Biochemist: The target is a RusA-like resolvase from Rothia, with this sequence: MTLHPSETPPATITLKKTPHSKPILRWIPLDGKTLLSINRSNGTHWRTYRKNADEWKHAANHDIHQWKNEHPSHQIPTLTHAQIDIWIYKARRGRYDPANLYPTAKAIIDTYVQAGLLPDDNHEHLDGPHLHHGGFDKEAPGLLIVITPLHHQPEPPTHPQH

The starting minibinder is: MTVTVEFDIEVDAKKFGALVADVNGKRVTVVFRLKNGKPFAWSSSKDVKAEAELLDNGKLRVRITAKVKPGATIEVVEAESDELN

The predicted pose of the binder on its target:
């Protein structure tokens, strides 16, 4: 990792080569699963919606199994606080609001929390999930999950709550 | 008052990679990838722009443009895959 500063650097850029906690990347392929959306729950039979949610939970459990096998301890990391960003790579083009896919993210995060990634998914332990459009990928659609460990509790909303 | 800074970070080309930058007290995630010979980069923040270029040596140059207060420090950390293989 090499830094090339601009000619007018009114700021200091620091590359941390050996940080105490590095962000973690996980990938969950779409594999034909239905992205759950707030807008679609009203028009979808509850059994179909539940089946689709269970498919995402199963996919997250599969990732946890693979994750454990990547470590000599056969354990996933246990964090006290984290920021989670989810980047969406859709198979089909079309306009959408990434935030409306929160139910998909919820199914995945609940599963990671149940496996021990965080003590709970409330604001004291989790900043997010933050949902982003990643792109369109007909060949390999899926969700890129970026988990950023935090040394302290995520701050409550810093905007005035007056 | 803000100033615009631009800097390059050279990384290994990957199916997916990420940089996390502390910009103006917020953690901004930049994802990058090489797919079918084409480089991509995206920022999680509207206030931070990210671009990627494939270099002759096979690495990616991720260019980050951010609006910061004068004298700000931007810390950047590259994410690691948890793959042991």
């Amino acid at each position: 990792m090499t830094l090339h500063p601009s000619e007018t650097p009114p700021a200091t850029i620091t590359l941390k080569k050996t940080p105490h906690s590095k962000p973690i990347l996980r990938w969950i392929p779409l594999d034909g699963k239905t992205l759950l959306s707030i807008n679609r729950s009203n028009g979808t039979h509850w059994r179909t919606y539940r089946k689709n949610a269970d498919e995402w939970k199963h996919a997250a459990n599969h990732d946890i199994h693979q994750w454990k096998n990547e470590h000599p301890s056969h354990q996933i990391p246990t964090l006290t606080h984290a920021q989670i960003d989810i980047w969406i790579y859709k198979a089909r083009r079309g306009r959408y609001d990434p935030a409306n896919l929160y139910p998909t993210a919820k199914a995945i995060i609940d599963t990671y929390v149940q496996a021990g990634l965080l003590p709970d998914d409330n604001h004291e332990h989790l900043d997010g999930p933050h949902l982003h459009h990643g792109g369109f990928d007909k060949e390999a659609p899926g969700l890129l999950i970026v988990i950023t460990p935090l040394h302290h509790q995520p701050e409550p909303p810093t905007h005035p709550q007056h | 008052m803000t100033v615009t800074v631009e800097f390059d970070i050279e990384v290994d080309a990957k199916k997916f990679g990420a940089l996390v930058a502390d910009v103006n007290g917020k953690r901004v995630t930049v994802v990058f990838r090489l797919k079918n010979g084409k480089p991509f980069a995206w920022s999680s923040s509207k206030d931070v722009k990210a671009e990627a270029e494939l270099l002759d040596n096979g690495k990616l140059r991720v260019r980050i443009t951010a609006k910061v207060k004068p004298g700000a420090t931007i810390e950047v950390v590259e994410a690691e895959s948890d793959e042991l293989n």

All structures here are computed rather than measured, so read every effect on binding as a prediction.

What does Ser43Leu/Ala72Ser do to the binder?

Structural biologist: It ranks far worse than the starting design, which remains the incumbent. Position 43, on the binder's fourth strand, only grazes target Trp87 as either serine or leucine. Position 72, on the seventh strand, keeps its backbone hydrogen bond with target Thr12. These contacts don't explain the drop, and neither mutation can be singled out.

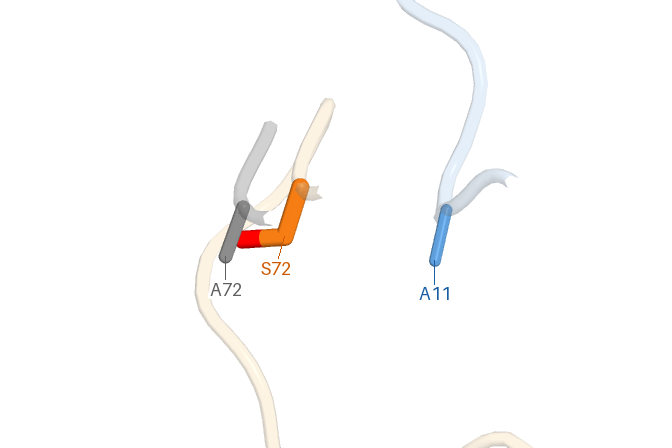
Ala72Ser near target Ala11, with the old side chain in gray, the new one in orange and the target in blue. Here and below, any dashes link polar atoms that lie close in one sampled model; the text follows the consensus of the predictions, so the two can differ.

Biochemist: How about Phe7Tyr/Val77Ser?

Structural biologist: Predicted affinity decreases sharply. On the binder's first strand, Phe7 lies against target Leu3 and Ile13, whereas tyrosine keeps only Ile13. Binder loop residue Val77 rests on target Lys16 and Pro19, while serine merely brushes Thr18 and Ser21. The binder also shifts, giving up some hydrophobic contacts and making others. Poorer packing is a plausible cause, from either mutation or both.

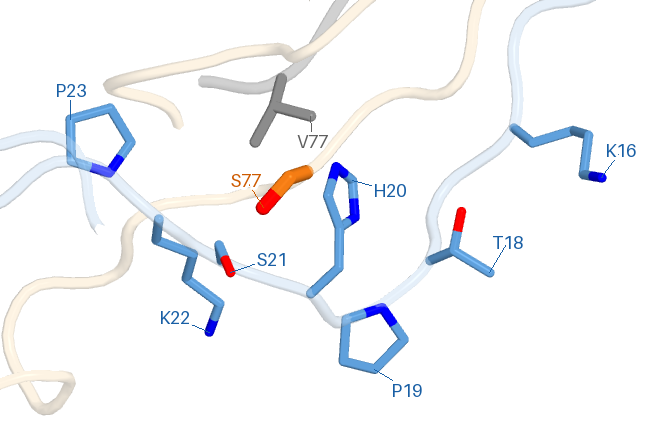
Val77Ser with nearby target residues, including Lys16, Thr18, Pro19 and Ser21.

Biochemist: What happens with Lys35Glu?

Structural biologist: It is predicted to destabilize the complex greatly. Lys35, on the binder's third strand, forms a salt bridge with target Asp137, and glutamate puts a negative charge beside that same carboxylate. Losing the lysine's pairing and adding repulsion probably both contribute, and new packing elsewhere doesn't compensate.

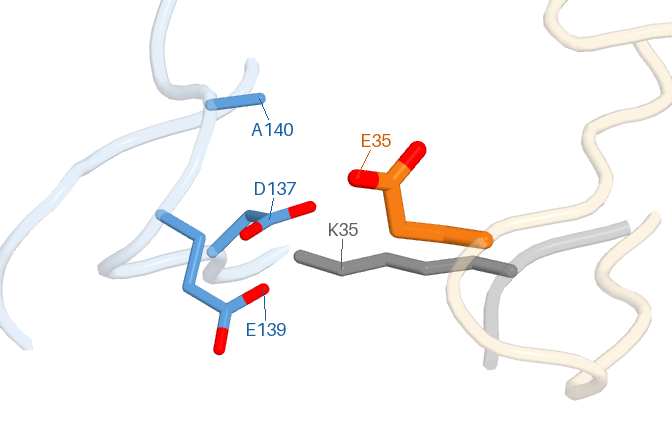
Lys35Glu beside target Asp137, Glu139 and Ala140.

Biochemist: And Lys35Arg at the same position?

Structural biologist: That variant is far inferior by the score. Arginine keeps the salt bridge to target Asp137 and adds one to Glu139, while binder Arg33 and Trp42 gain contact with target Tyr89. The contacts look favorable and leave the result unexplained. Positive charge alone is apparently not enough here.

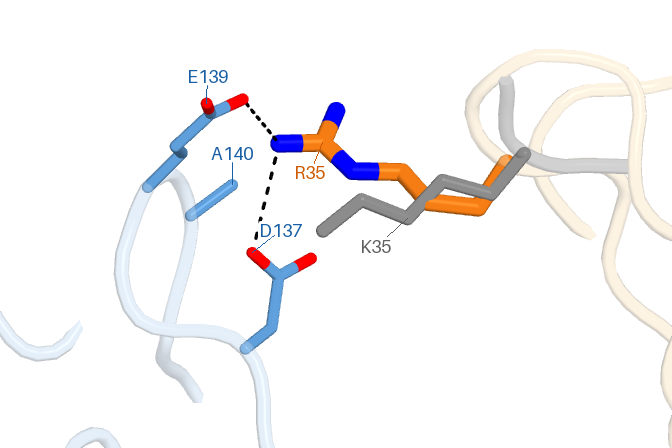
Lys35Arg beside target Asp137, Glu139 and Ala140.

Biochemist: Where does Asn24Lys land?

Structural biologist: It ranks far worse than the incumbent. Asn24 sits in a binder loop with no consistent contact with the target, yet the lysine variant cannot be placed reliably. The asparagine might support the loop's shape, but that is conjecture.

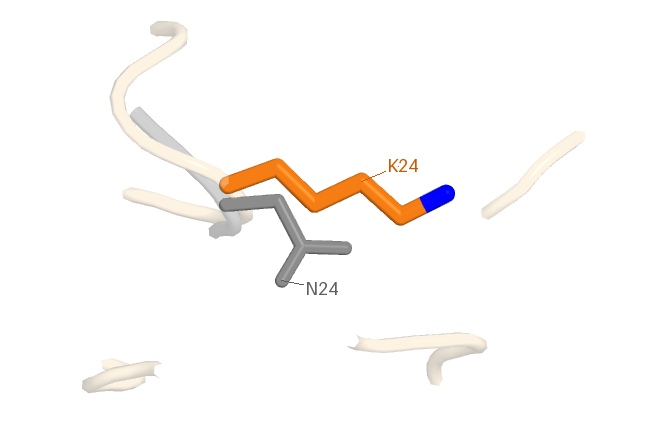
Asn24Lys, with the variant overlaid on the earlier design's pose and no target residue near enough to draw.

Biochemist: What comes of Phe40Arg/Val77Ser?

Structural biologist: Predicted affinity increases, and this variant becomes the incumbent, so both mutations carry forward. Position 40, on the fourth strand, has no persistent target contact before or after. At 77, valine's packing against target Lys16 and Pro19 gives way to a hydrogen bond from serine to the Lys16 backbone. Binder Trp42 also settles against target Tyr89 and Gly134, hydrogen bonding to the glycine's backbone.

A small hydroxyl suits an exposed stretch of backbone, but the credit can't be divided between the mutations. Since Val77Ser is acceptable here, Phe7Tyr becomes the likelier culprit in the earlier pair.

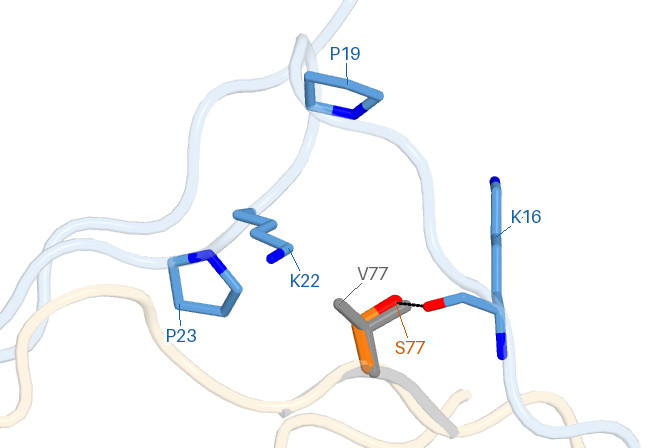
Val77Ser among target Lys16, Pro19, Lys22 and Pro23.

Biochemist: On that background, what does Val31Glu do?

Structural biologist: It is predicted to destabilize the complex severely. Val31, on the binder's third strand, nestles against target Trp87 and Leu144. Glutamate still touches Trp87 and hydrogen bonds to target Tyr89, but loses Leu144, and binder Trp42 loses its Tyr89 packing and Gly134 hydrogen bond. Placing a charge in this hydrophobic patch probably costs more than the new bonds repay.

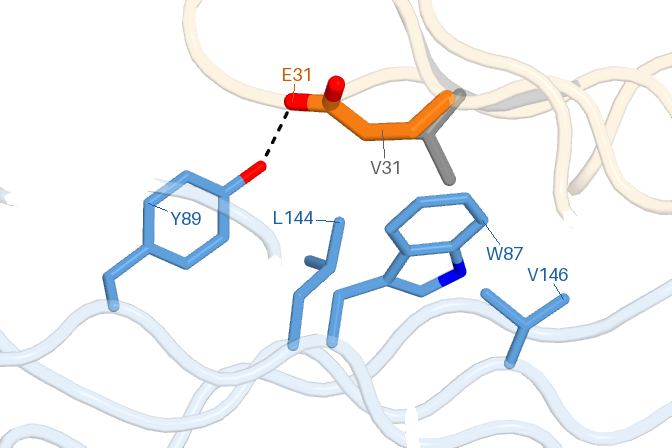
Val31Glu facing target Trp87, Tyr89, Leu144 and Val146.

Biochemist: How does Lys35Glu/Glu83Asn compare?

Structural biologist: By the score, it is much inferior. In the incumbent, binder Lys35 bridges to both target Asp137 and Glu139; glutamate forfeits those bridges and sits near the like charge of Glu139. In a binder loop, Glu83Asn removes only a glancing contact with target Glu70. Lys35Glu was damaging alone, so it is the likely cause here too.

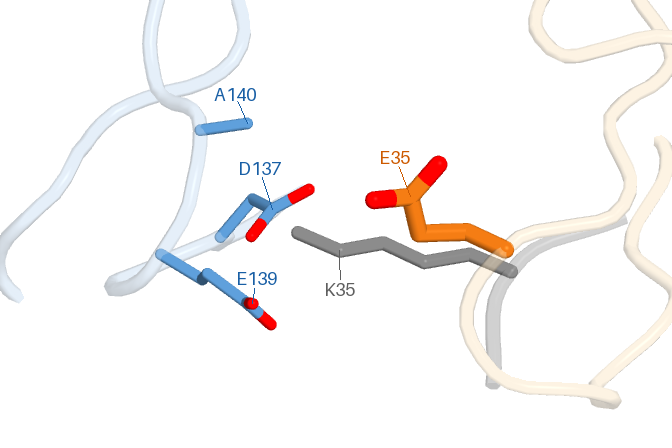
Lys35Glu with the target loop residues Asp137, Glu139 and Ala140.

Biochemist: What about Gly17Val/Ser77Gln?

Structural biologist: It ranks worse. Position 17, on the second strand, only skims target Leu25 with or without a side chain. Glutamine at 77 leans on target Lys16 but lacks serine's hydrogen bond to its backbone. A longer side chain may place its polar group poorly for that bond, though the effect isn't separated from Gly17Val.

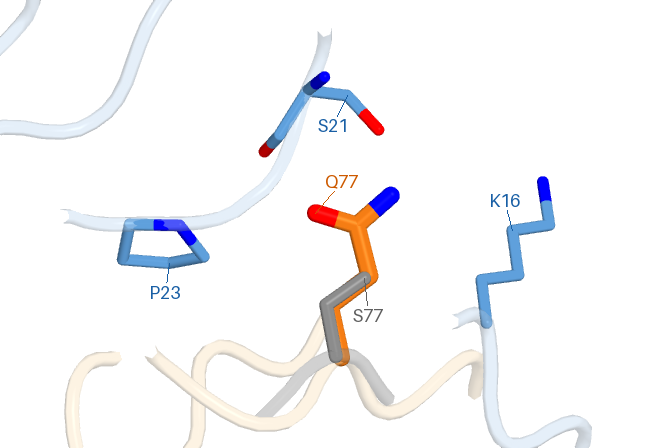
Ser77Gln near target Lys16, Ser21 and Pro23.

Biochemist: And Ala72Ser by itself?

Structural biologist: Predicted affinity is essentially unchanged, and the incumbent stays. The hydrogen bond with target Thr12 joins backbone to backbone, so either residue can supply it. That points toward Ser43Leu as the problem in the first variant, although the background has since changed.

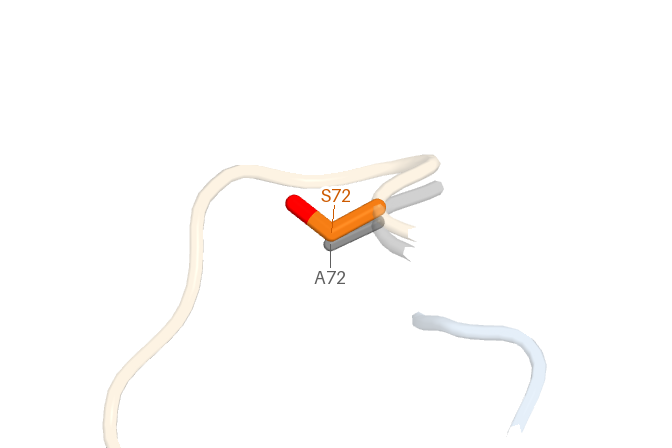
Ala72Ser, with no target residue close enough to be shown.

Biochemist: What is the effect of Phe16Ile/Glu78Val?

Structural biologist: There is a large decrease in predicted affinity. Phe16, on the binder's second strand, spans target Trp27, Tyr89 and Leu144, while isoleucine reaches only Leu144. Loop position 78 trades packing on target Met1 for a faint touch on Thr18, and the binder moves. Losing a ring from an aromatic cluster seems the likeliest explanation, but Glu78Val could share the blame.

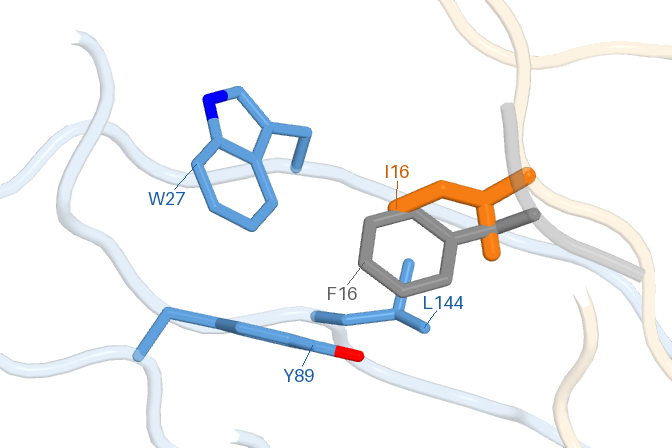
Phe16Ile facing target Trp27, Tyr89 and Leu144.

Biochemist: How does Ile9Trp/Thr29Tyr fare?

Structural biologist: It ranks far worse. In the incumbent, first-strand Ile9 contacts target Met1 and Leu3, while third-strand Thr29 hydrogen bonds to target Asp85 and fits against Trp87 and Val146. The variant has no dependable binding arrangement, so its contacts can't be read. Both replacements are much bulkier, and crowding is a reasonable guess.

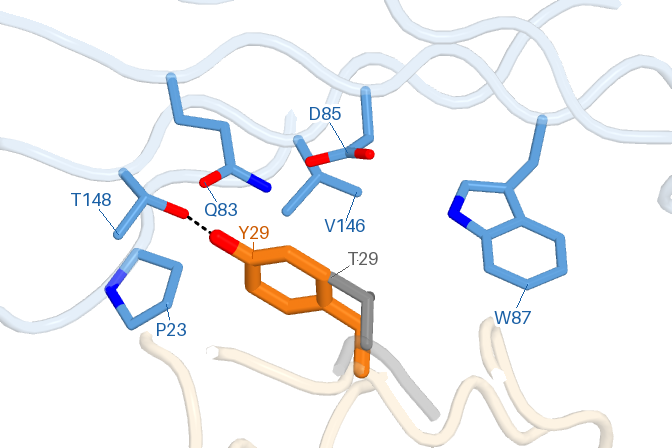
Thr29Tyr with surrounding target residues, including Gln83, Asp85, Trp87 and Val146.

Biochemist: What does Pro70His change?

Structural biologist: It ranks about level with the incumbent and isn't kept. Proline in this binder loop hardly reaches target Pro10, whereas histidine hydrogen bonds to the backbone of target Pro9. The binder shifts, gaining packing on target Thr14 and Leu15 but losing other contacts, including the backbone bond between its Gly71 and target Pro10. The gains and losses appear to cancel.

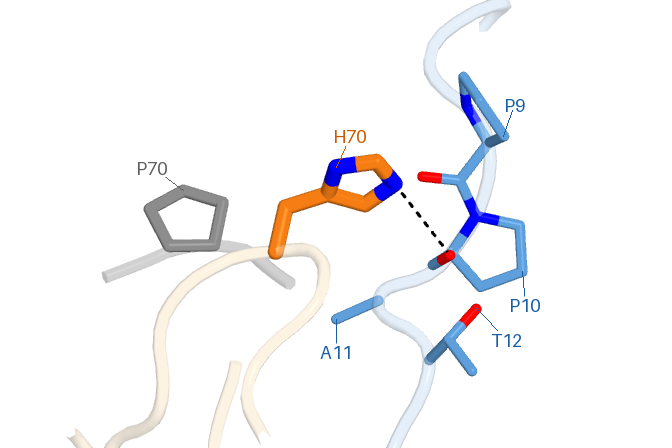
Pro70His alongside target Pro9, Pro10, Ala11 and Thr12.

Biochemist: And Val31Tyr/Gly71Ile?

Structural biologist: That pair is predicted to destabilize the complex strongly. Binder Val31 had fitted against target Trp87 and Leu144, and loop residue Gly71 had paired with the backbone of target Pro10. Now no trustworthy pose emerges. Tyrosine may be too large for a site suited to a compact nonpolar residue, or isoleucine may restrict a loop that relies on glycine's flexibility.

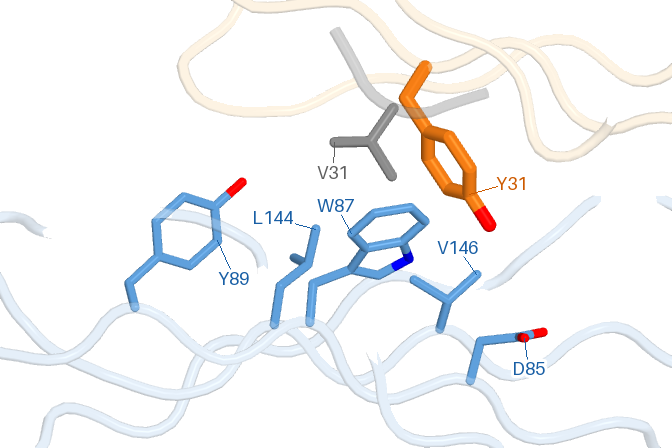
Val31Tyr amid target Asp85, Trp87, Tyr89, Leu144 and Val146.

Biochemist: What follows from Glu10Lys?

Structural biologist: It is neither superior nor inferior by the score, so the incumbent stands. Glu10, on the binder's first strand, touches target Thr2 and pairs with its backbone; lysine has no lasting contact. The pose changes, with binder Met1 and Val3 picking up contacts near the target's N-terminus. That segment seems able to find alternative partners.

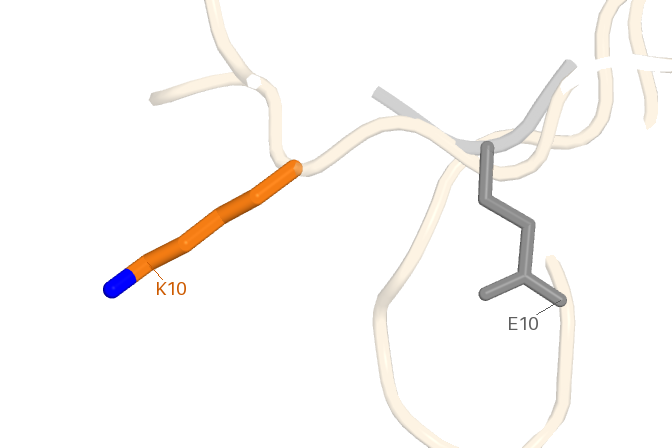
Glu10Lys, with the old binder overlaid on the new pose and no target residue near enough to draw.

Biochemist: How about Glu10Arg/Glu75Gln?

Structural biologist: Predicted affinity stays about the same, and neither mutation is retained. Arginine at 10 also lets go of target Thr2 as the binder repositions. On the seventh strand, binder Glu75 has a salt bridge with target Lys16, while glutamine lies against Lys16 and Thr18. That bridge looks replaceable, although the two mutations could mask each other.

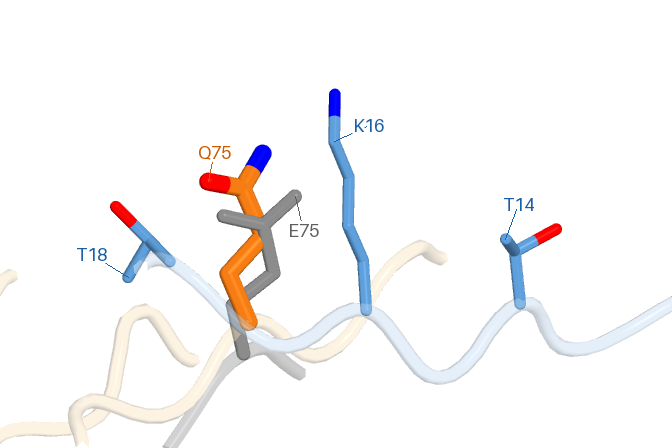
Glu75Gln next to target Thr14, Lys16 and Thr18.

Biochemist: What happens with Phe7Trp/Ala18Gln?

Structural biologist: The variant is far inferior by the score. In the incumbent, Phe7 rests on target Pro5 and Ile13, and second-strand Ala18 on target Leu25. With both mutated, the binder's placement is too uncertain to interpret. A larger ring at 7 or a long polar side chain at 18 could each disturb these nonpolar contacts.

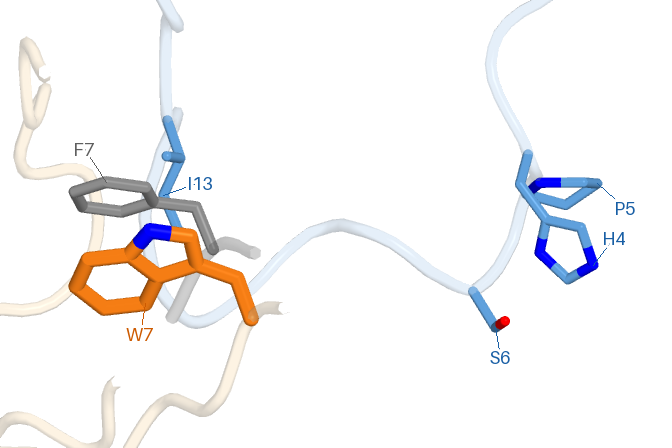
Phe7Trp near target His4, Pro5, Ser6 and Ile13.

Biochemist: Where does Glu75Tyr land?

Structural biologist: It is predicted to stabilize the complex and becomes the incumbent. Tyrosine gives up the salt bridge with target Lys16 and lies against Lys16 and Thr18. Elsewhere, binder Val5, Phe7 and Ala18 gain packing on target Ile13, Leu15 and Pro23, respectively, while some contacts go, including Ala18 with target Leu25.

Glutamine at 75 reached the same target residues without a net gain, albeit alongside Glu10Arg. The advantage may therefore come from the broad ring covering lysine's aliphatic stem and the threonine, or from the accompanying rearrangement.

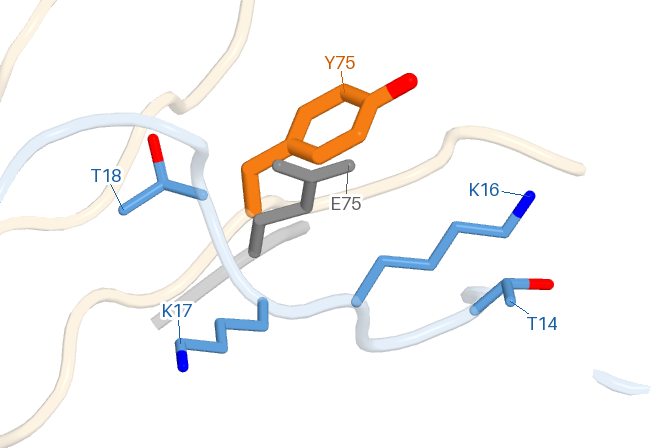
Glu75Tyr next to target Thr14, Lys16, Lys17 and Thr18.

Biochemist: Which design is best overall?

Structural biologist: The one carrying Phe40Arg/Glu75Tyr/Val77Ser. It ranks far better than the start, and its interface is predicted with confidence. Its sequence is: MTVTVEFDIEVDAKKFGALVADVNGKRVTVVFRLKNGKPRAWSSSKDVKAEAELLDNGKLRVRITAKVKPGATIYVSEAESDELN

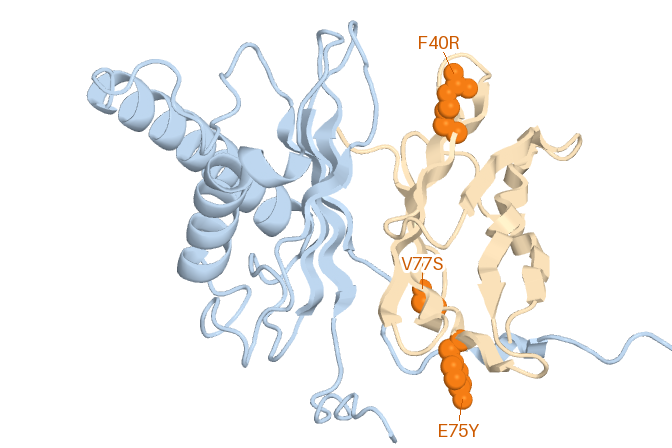
The whole final complex, with the target in pale blue, the binder in pale orange and the side chains that differ from the start as orange spheres.

Biochemist: So what does this target want from a binder?

Structural biologist: The predictions favor two main features. One is strand pairing: in the best design, binder residues 71, 72, 74 and 76 make backbone hydrogen bonds along target Thr12 to Thr18. Around that pairing, they favor tyrosine at 75, the only mutation to improve the ranking alone, and nonpolar Val5 and Phe7 against target Ile13 and Leu15. Serine at 77 and arginine at 40 are supported only as a pair, and neither keeps a steady target contact in the final model.

The other is hydrophobic coverage of target Trp27, Trp87, Tyr89 and Leu144, using aromatic rings at binder positions 16 and 42 and a compact valine at 31. Polar partners border that patch: binder Thr29 hydrogen bonds to target Gln83 and Asp85, binder Arg27 and Arg33 pair with target Asp127 and Asp137, respectively, and binder Lys35 bridges target Asp137 and Glu139.

The predictions disfavor glutamate at 31 and either glutamate or arginine at 35. They also disfavor lysine at 24, even though that position makes no steady contact. Added bulk at 7, 9, 18, 29, 31, 43 or 71 and loss of the ring at 16 look risky, though that evidence comes from paired mutations. Positions 10, 70 and 72 tolerate the replacements tried, with no predicted gain.